# Mutations in a minibinder against ribosomal protein L7ae

The target is the 50S ribosomal protein L7ae from Bacillota, or possibly one domain of it. Its binding site is mostly helical, with aromatic and aliphatic side chains, several arginines and lysines, and an aspartate in a loop.

Target sequence: MERSKTESYLGFARRAGKLTLGINGTAASKKVFLLVADEGASENSKKEIQKLRARFSCPLVWVEGLGGMVGKEGCRLAAVRDRGLAAAIGREHPEALQEEERP

Starting minibinder, 84 residues: MSERERREIREDIKINITLARLITKKVKEILGKPNPTKEELDRIEMLLLEMIDLLEGSKAPENAEKVRARLERLLRKVRAKKAQ

A model of the two together, with the target as the first chain:
Amino acid sequence: MERSKTESYLGFARRAGKLTLGINGTAASKKVFLLVADEGASENSKKEIQKLRARFSCPLVWVEGLGGMVGKEGCRLAAVRDRGLAAAIGREHPEALQEEERP
Amino acid sequence: MSERERREIREDIKINITLARLITKKVKEILGKPNPTKEELDRIEMLLLEMIDLLEGSKAPENAEKVRARLERLLRKVRAKKAQ
């Protein structure tokens, strides 16, 4: 089975209890080290995702087909709650902070 | 070997260690329960198999071999528990 490293890391995070799915669940989270958002999210959802990024002061990466990666159709946002996994995913996306933000 | 290749190897070692730590913690948590469910055992077995698959593509093959051996030992423990 051919999977991206990002998909694999998200799967590990989910199974280890370190991944929160969805905008509402993310908003209820205490510590988030990385936000992974679906490129196909609506403009309203993207606005909400940017608010969450600002609130957590964490990197944001955009991916195609997030729902397929995490096994939940329609999922537009995943919050990574482990620092090591967040760093690993960020390294797979050199544009980790949207619009060329640097770590 | 180039500096870029050395950096990639170091980064692979770091993620291998991170994933191994998280998976081991979860595996030990489930195995430490008096009566873990089949679903719980299936979940940690899947985590171990997926990590082992990921290690095959590692840019740090010597580190990956050491991590794989440890995870395979845990996998045998999980499979033995499932067989009970």

All structures and outcomes here are computed predictions, plausible but untested by measurement. Each mutant is compared with the baseline, the best design up to that point.

## Leucine in place of Ile15

What does an isomer of isoleucine do in the binder's first helix? The predicted effect is negative. Neither the starting design nor this mutant has a reliable placement on the target, so contacts cannot explain the difference.

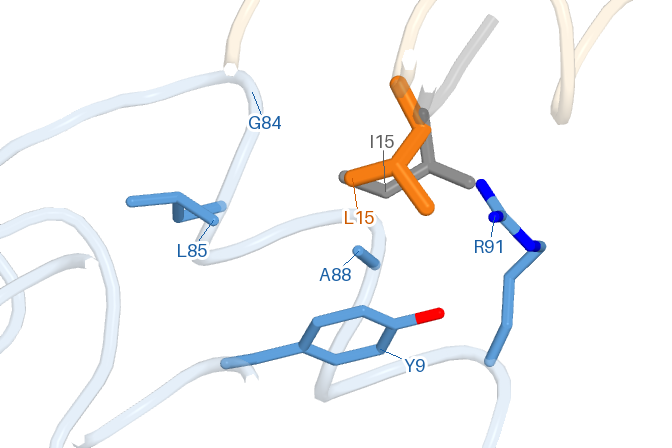
Leucine (orange) in place of Ile15 (gray), with target residues Tyr9, Gly84, Leu85, Ala88 and Arg91 (blue). Each close-up shows one of several predicted models, with close polar atoms joined by dashes; some don't hold up in repeat predictions, and the text doesn't count them.

## Arginine in place of Leu47

How does a positive charge fare here in the second helix? Predicted affinity decreases. Both poses are uncertain, though arginine is plausibly a poor substitute for a hydrophobic residue against such a basic site.

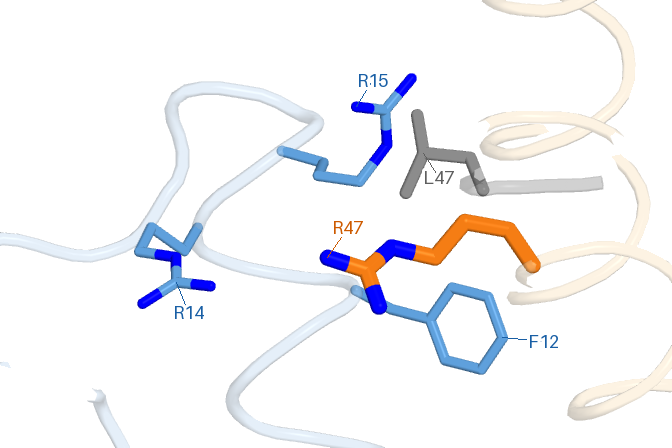
Arginine in place of Leu47, with target Phe12, Arg14 and Arg15.

## Phenylalanine in place of Leu19

What follows when this first-helix residue becomes aromatic? By the model, the mutant is less likely to bind. The side chain stays hydrophobic and grows, but without a dependable pose for either design, the cause remains open.

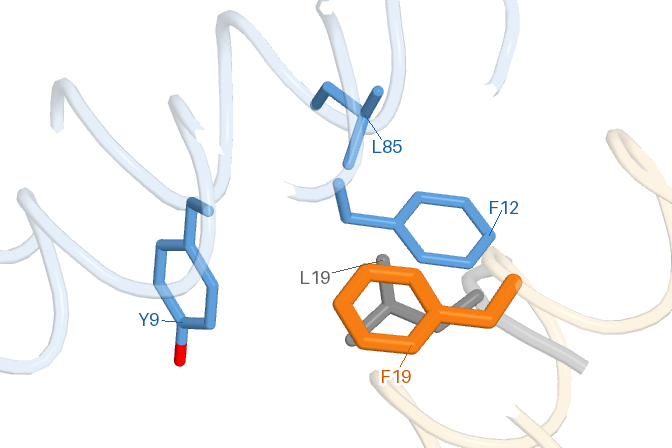
Phenylalanine in place of Leu19, with target Tyr9, Phe12 and Leu85.

## Glutamate in place of Leu19

And an acid at the same position? Predicted affinity again decreases, and the pose stays unresolved. Together, the two mutants suggest a preference for a medium-sized nonpolar side chain.

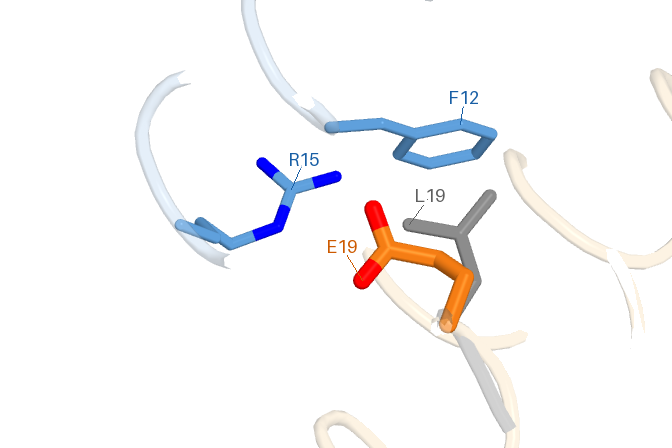
Glutamate in place of Leu19, with target Phe12 and Arg15 and the old binder overlaid on the new pose.

## Glutamate in place of Arg43

What comes of reversing this charge in the second helix? The predicted effect is positive, and the mutant becomes the baseline. The binder now has a credible pose, in which Glu43 only grazes target Arg15. An acid may suit the basic surroundings, but so faint a contact does not fully explain the gain.

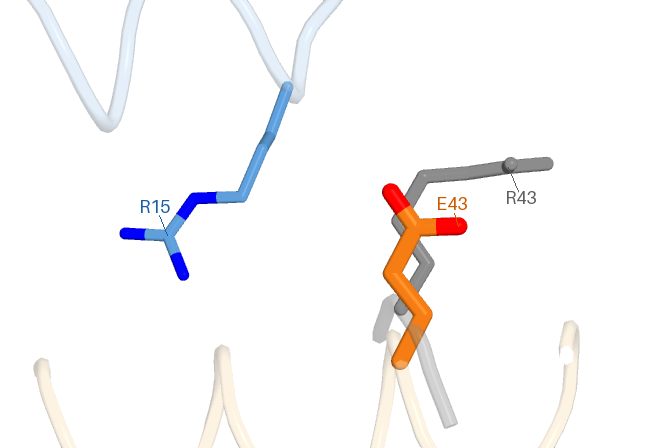
Glutamate in place of Arg43, with target Arg15.

## Glutamine in place of Glu50

What if this second-helix acid becomes a neutral amide? Predicted affinity decreases. Glu50 rests against target Phe12 and forms a salt bridge with target Arg15, whereas the mutant cannot be placed reliably. The charge pair may help hold this particular baseline in position.

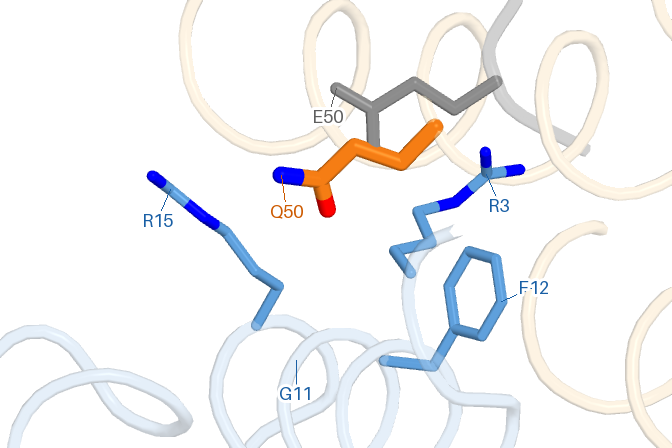
Glutamine in place of Glu50, with target Arg3, Gly11, Phe12 and Arg15.

## Aspartate in place of Leu22

How does a short acid fare here in the first helix? The model makes the mutant far less likely to bind. Leu22 nestles among target Lys18, Asp82 and Leu85, and with aspartate the pose becomes uncertain. Burying a charge beside Leu85 and the like-charged Asp82 is probably costly.

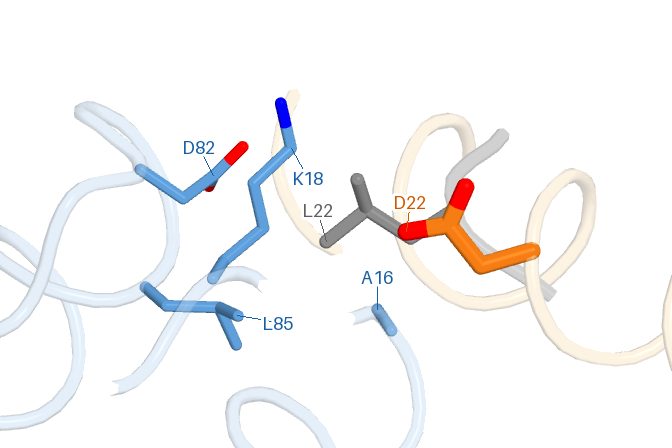
Aspartate in place of Leu22, with target Ala16, Lys18, Asp82 and Leu85.

## Glutamate in place of Arg7

What does a charge reversal early in the first helix do? Predicted affinity is essentially unchanged, and the baseline keeps Arg7. Neither side chain makes a lasting contact with the target, which probably explains the indifference.

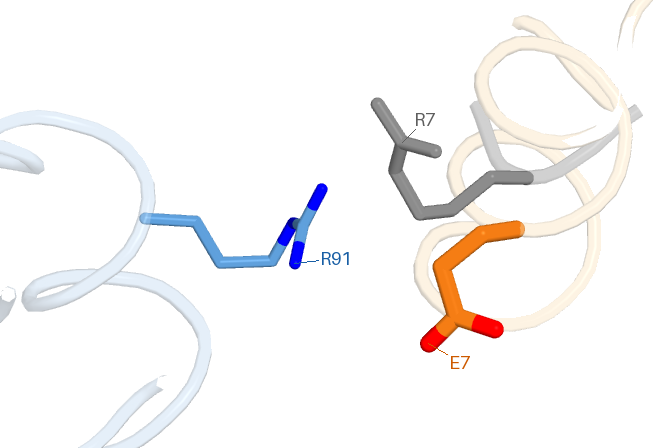
Glutamate in place of Arg7, with target Arg91.

## Leucine in place of Ile15, with Glu43 present

How does this mutation behave in the current baseline? Its predicted effect is negative once more. Ile15 lies against target Tyr9 and Ala88, while the leucine mutant has no trustworthy pose. Since the residues are equal in size, isoleucine's branching pattern may be what fits.

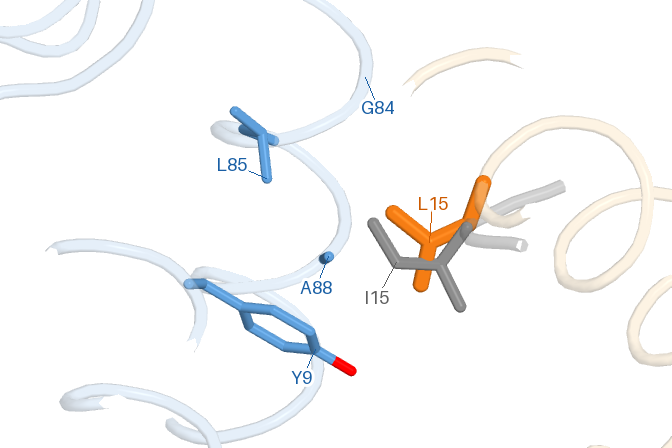
Leucine in place of Ile15, with target Tyr9, Gly84, Leu85 and Ala88.

## Glycine in place of Met51

What happens when this second-helix side chain is removed? Predicted affinity increases greatly, and Gly51 joins Glu43 in the baseline. Met51 presses on target Phe12, which glycine scarcely reaches.

Elsewhere, binder Thr18 gains contact with target Leu85, Leu22 meets target Phe12, and Glu43 forms a salt bridge with target Arg15. Binder Leu19 and Glu50 lose their packing against Leu85 and Phe12, respectively. Glycine usually destabilizes a helix, so the gain suggests that methionine's bulk obstructs a better fit.

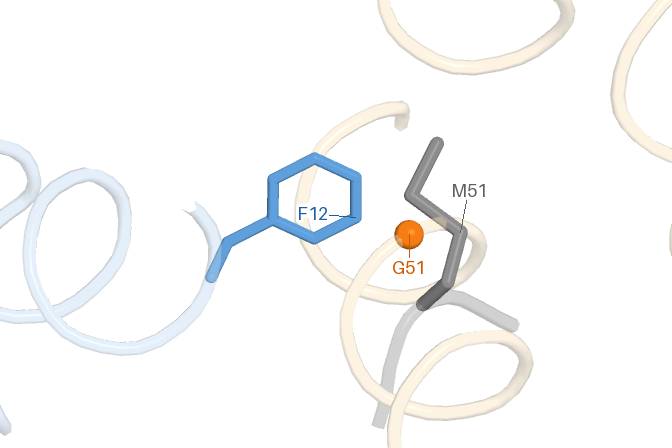
Glycine in place of Met51, with target Phe12.

## Alanine in place of Ile23

What is the effect of a smaller residue here in the first helix? The mutant is more likely to bind, by the model, and Ala23 is carried forward. Both isoleucine and alanine touch target Phe12.

Binder Lys26 now reaches target Ala16, Glu43 adds a salt bridge with target Arg14, and Glu50 shifts its packing from target Arg15 to Phe12. Alanine favors helices, and its methyl group may let the binder settle more closely around the ring.

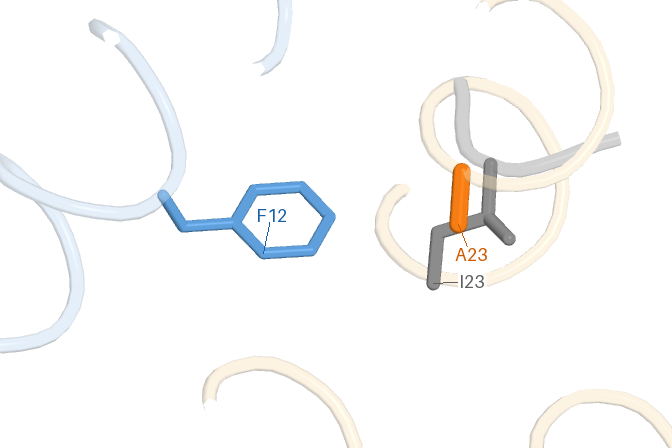
Alanine in place of Ile23, with target Phe12.

## Methionine in place of Glu50

How does a flexible nonpolar residue compare at position 50? The predicted effect is neutral, and the baseline stands. Glu50 now pairs with target Arg3 and touches Phe12. Methionine gives up the salt bridge but lies along target Ser8, Gly11, Phe12 and Arg15, which may compensate.

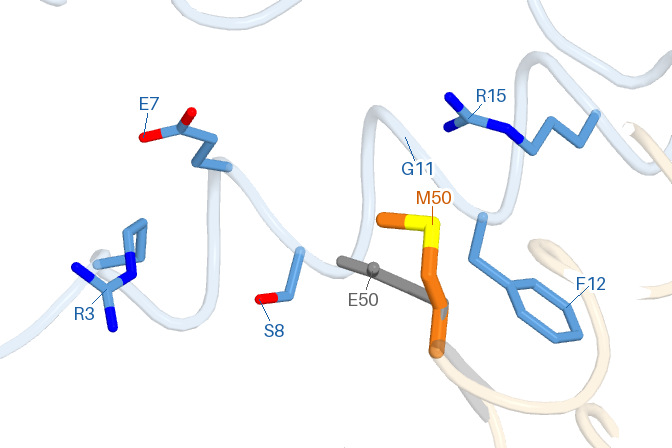
Methionine in place of Glu50, with target Arg3, Ser8, Gly11, Phe12 and Arg15.

## Serine in place of Glu50

And a small polar residue there? Predicted affinity stays about level, so Glu50 remains. Serine loses the bridge to target Arg3 and only brushes Phe12. This baseline apparently depends little on position 50, unlike the earlier one that received glutamine.

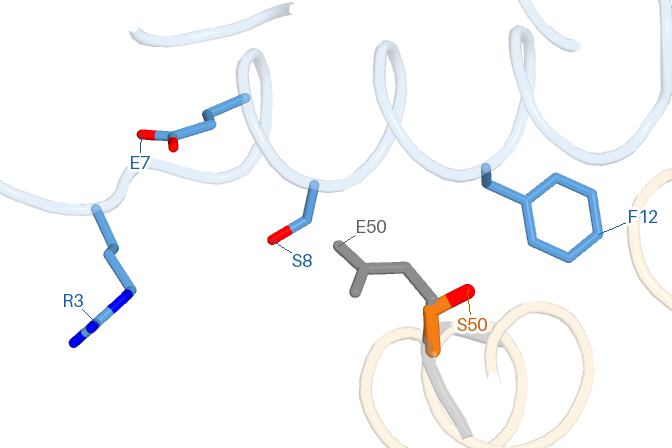
Serine in place of Glu50, with target Arg3, Glu7, Ser8 and Phe12.

## Tyrosine in place of Thr18

What does an aromatic ring do at this first-helix position? Predicted affinity decreases sharply. Thr18 fits against target Gly84 and Leu85. Tyrosine keeps Gly84 but leaves Leu85, touching and hydrogen-bonding to target Asp82, while binder Arg21 loses its salt bridge to that aspartate. The new bond seems a poor trade for what the ring displaces.

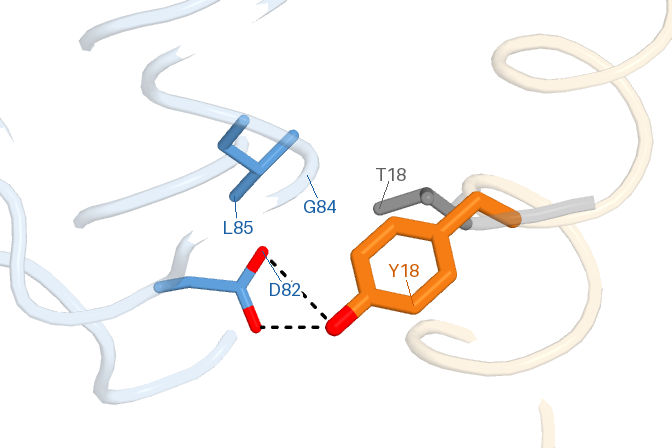
Tyrosine in place of Thr18, with target Asp82, Gly84 and Leu85.

## Leucine in place of Met46

What if this second-helix side chain is branched? By the model, binding is about as likely as before, and Met46 stays. Either residue leans on target Arg15. Binder Ile15 loses contact with target Arg91, at no evident cost.

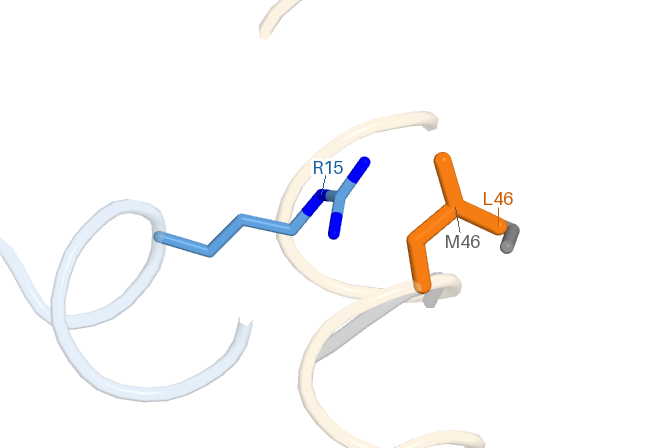
Leucine in place of Met46, with target Arg15.

## Arginine in place of Glu43

What happens when position 43 returns to its starting residue? Predicted affinity hardly moves, and the baseline retains Glu43. Glutamate forms salt bridges with target Arg14 and Arg15, whereas arginine lies against Arg15 and hydrogen-bonds to its backbone. These contacts may compensate, or the charge may matter less once Gly51 and Ala23 are present.

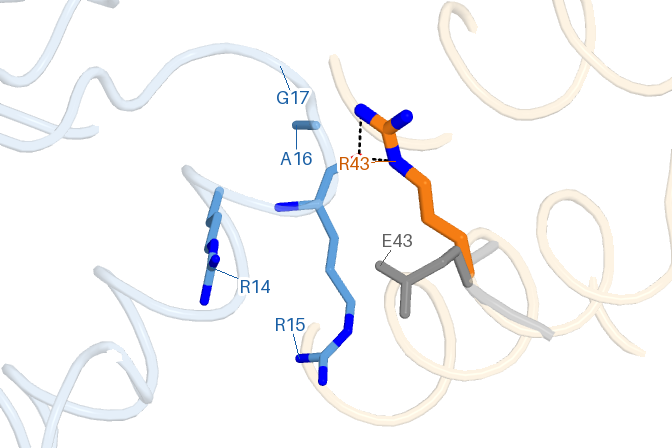
Arginine in place of Glu43, with target Arg14, Arg15, Ala16 and Gly17.

## Tryptophan in place of Met46

How does the largest side chain fare at position 46? The predicted effect is negligible, leaving the baseline as it is. Tryptophan rests on target Arg15 as methionine does, suggesting room for bulk but little reward for it.

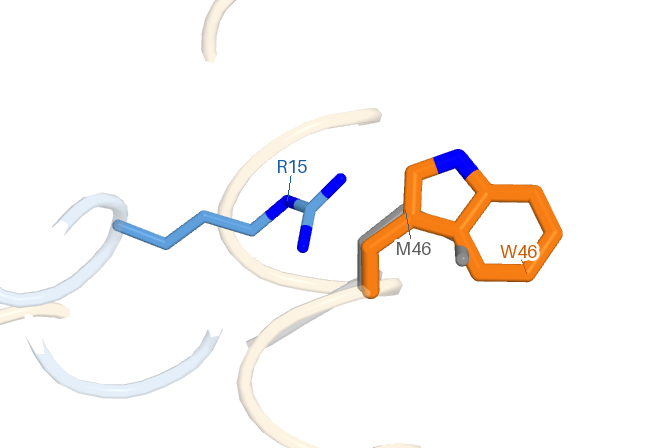
Tryptophan in place of Met46, with target Arg15.

## Glutamate in place of Ile17

What follows when this nonpolar first-helix residue becomes acidic? Predicted affinity is much the same, and the mutation is not kept. Neither residue consistently touches the target, so the position appears to lie outside the interface.

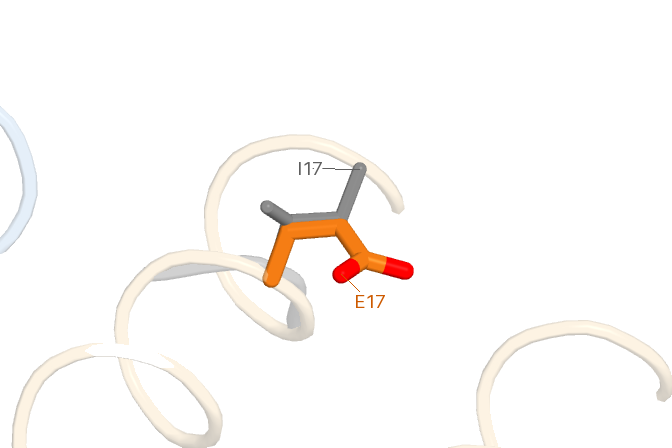
Glutamate in place of Ile17, with no target residue near enough to draw.

## The final design and what the target wants

The best design carries alanine in place of Ile23, glutamate in place of Arg43 and glycine in place of Met51. By the model, it is far more likely to bind than the start, and its interface is confidently predicted.

Final sequence: MSERERREIREDIKINITLARLATKKVKEILGKPNPTKEELDEIEMLLLEGIDLLEGSKAPENAEKVRARLERLLRKVRAKKAQ

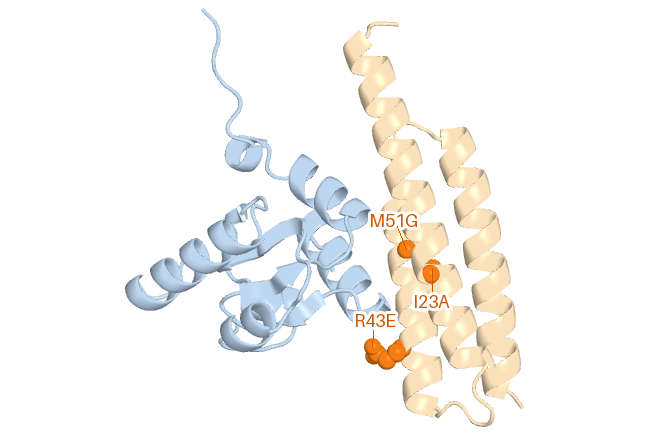
The final complex, with the target pale blue, the binder pale orange and the mutated side chains as orange spheres.

The predictions favor two helices that present a nonpolar face to target Phe12, through binder Leu19, Leu22, Ala23, Leu47 and Leu54. Small residues are preferred at positions 23 and 51, probably to leave room for the ring. Binder Ile15 extends this face to target Tyr9 and Ala88, and the compact Thr18 covers target Gly84 and Leu85.

Complementary charges line the modelled rim. Binder Glu11 and Asp12 pair with target Arg91, Arg21 with target Asp82, Glu43 with target Arg14 and Arg15, and Glu50 with target Arg3. The acids at 43 and 50 are favored in earlier baselines but appear replaceable once positions 23 and 51 are small. Position 46 accepts leucine or tryptophan, and positions 7 and 17 tolerate glutamate.

The predictions disfavor aspartate at 22 and tyrosine at 18 most strongly. They also argue against leucine at 15 and, with no reliable pose to show why, phenylalanine or glutamate at 19 and arginine at 47.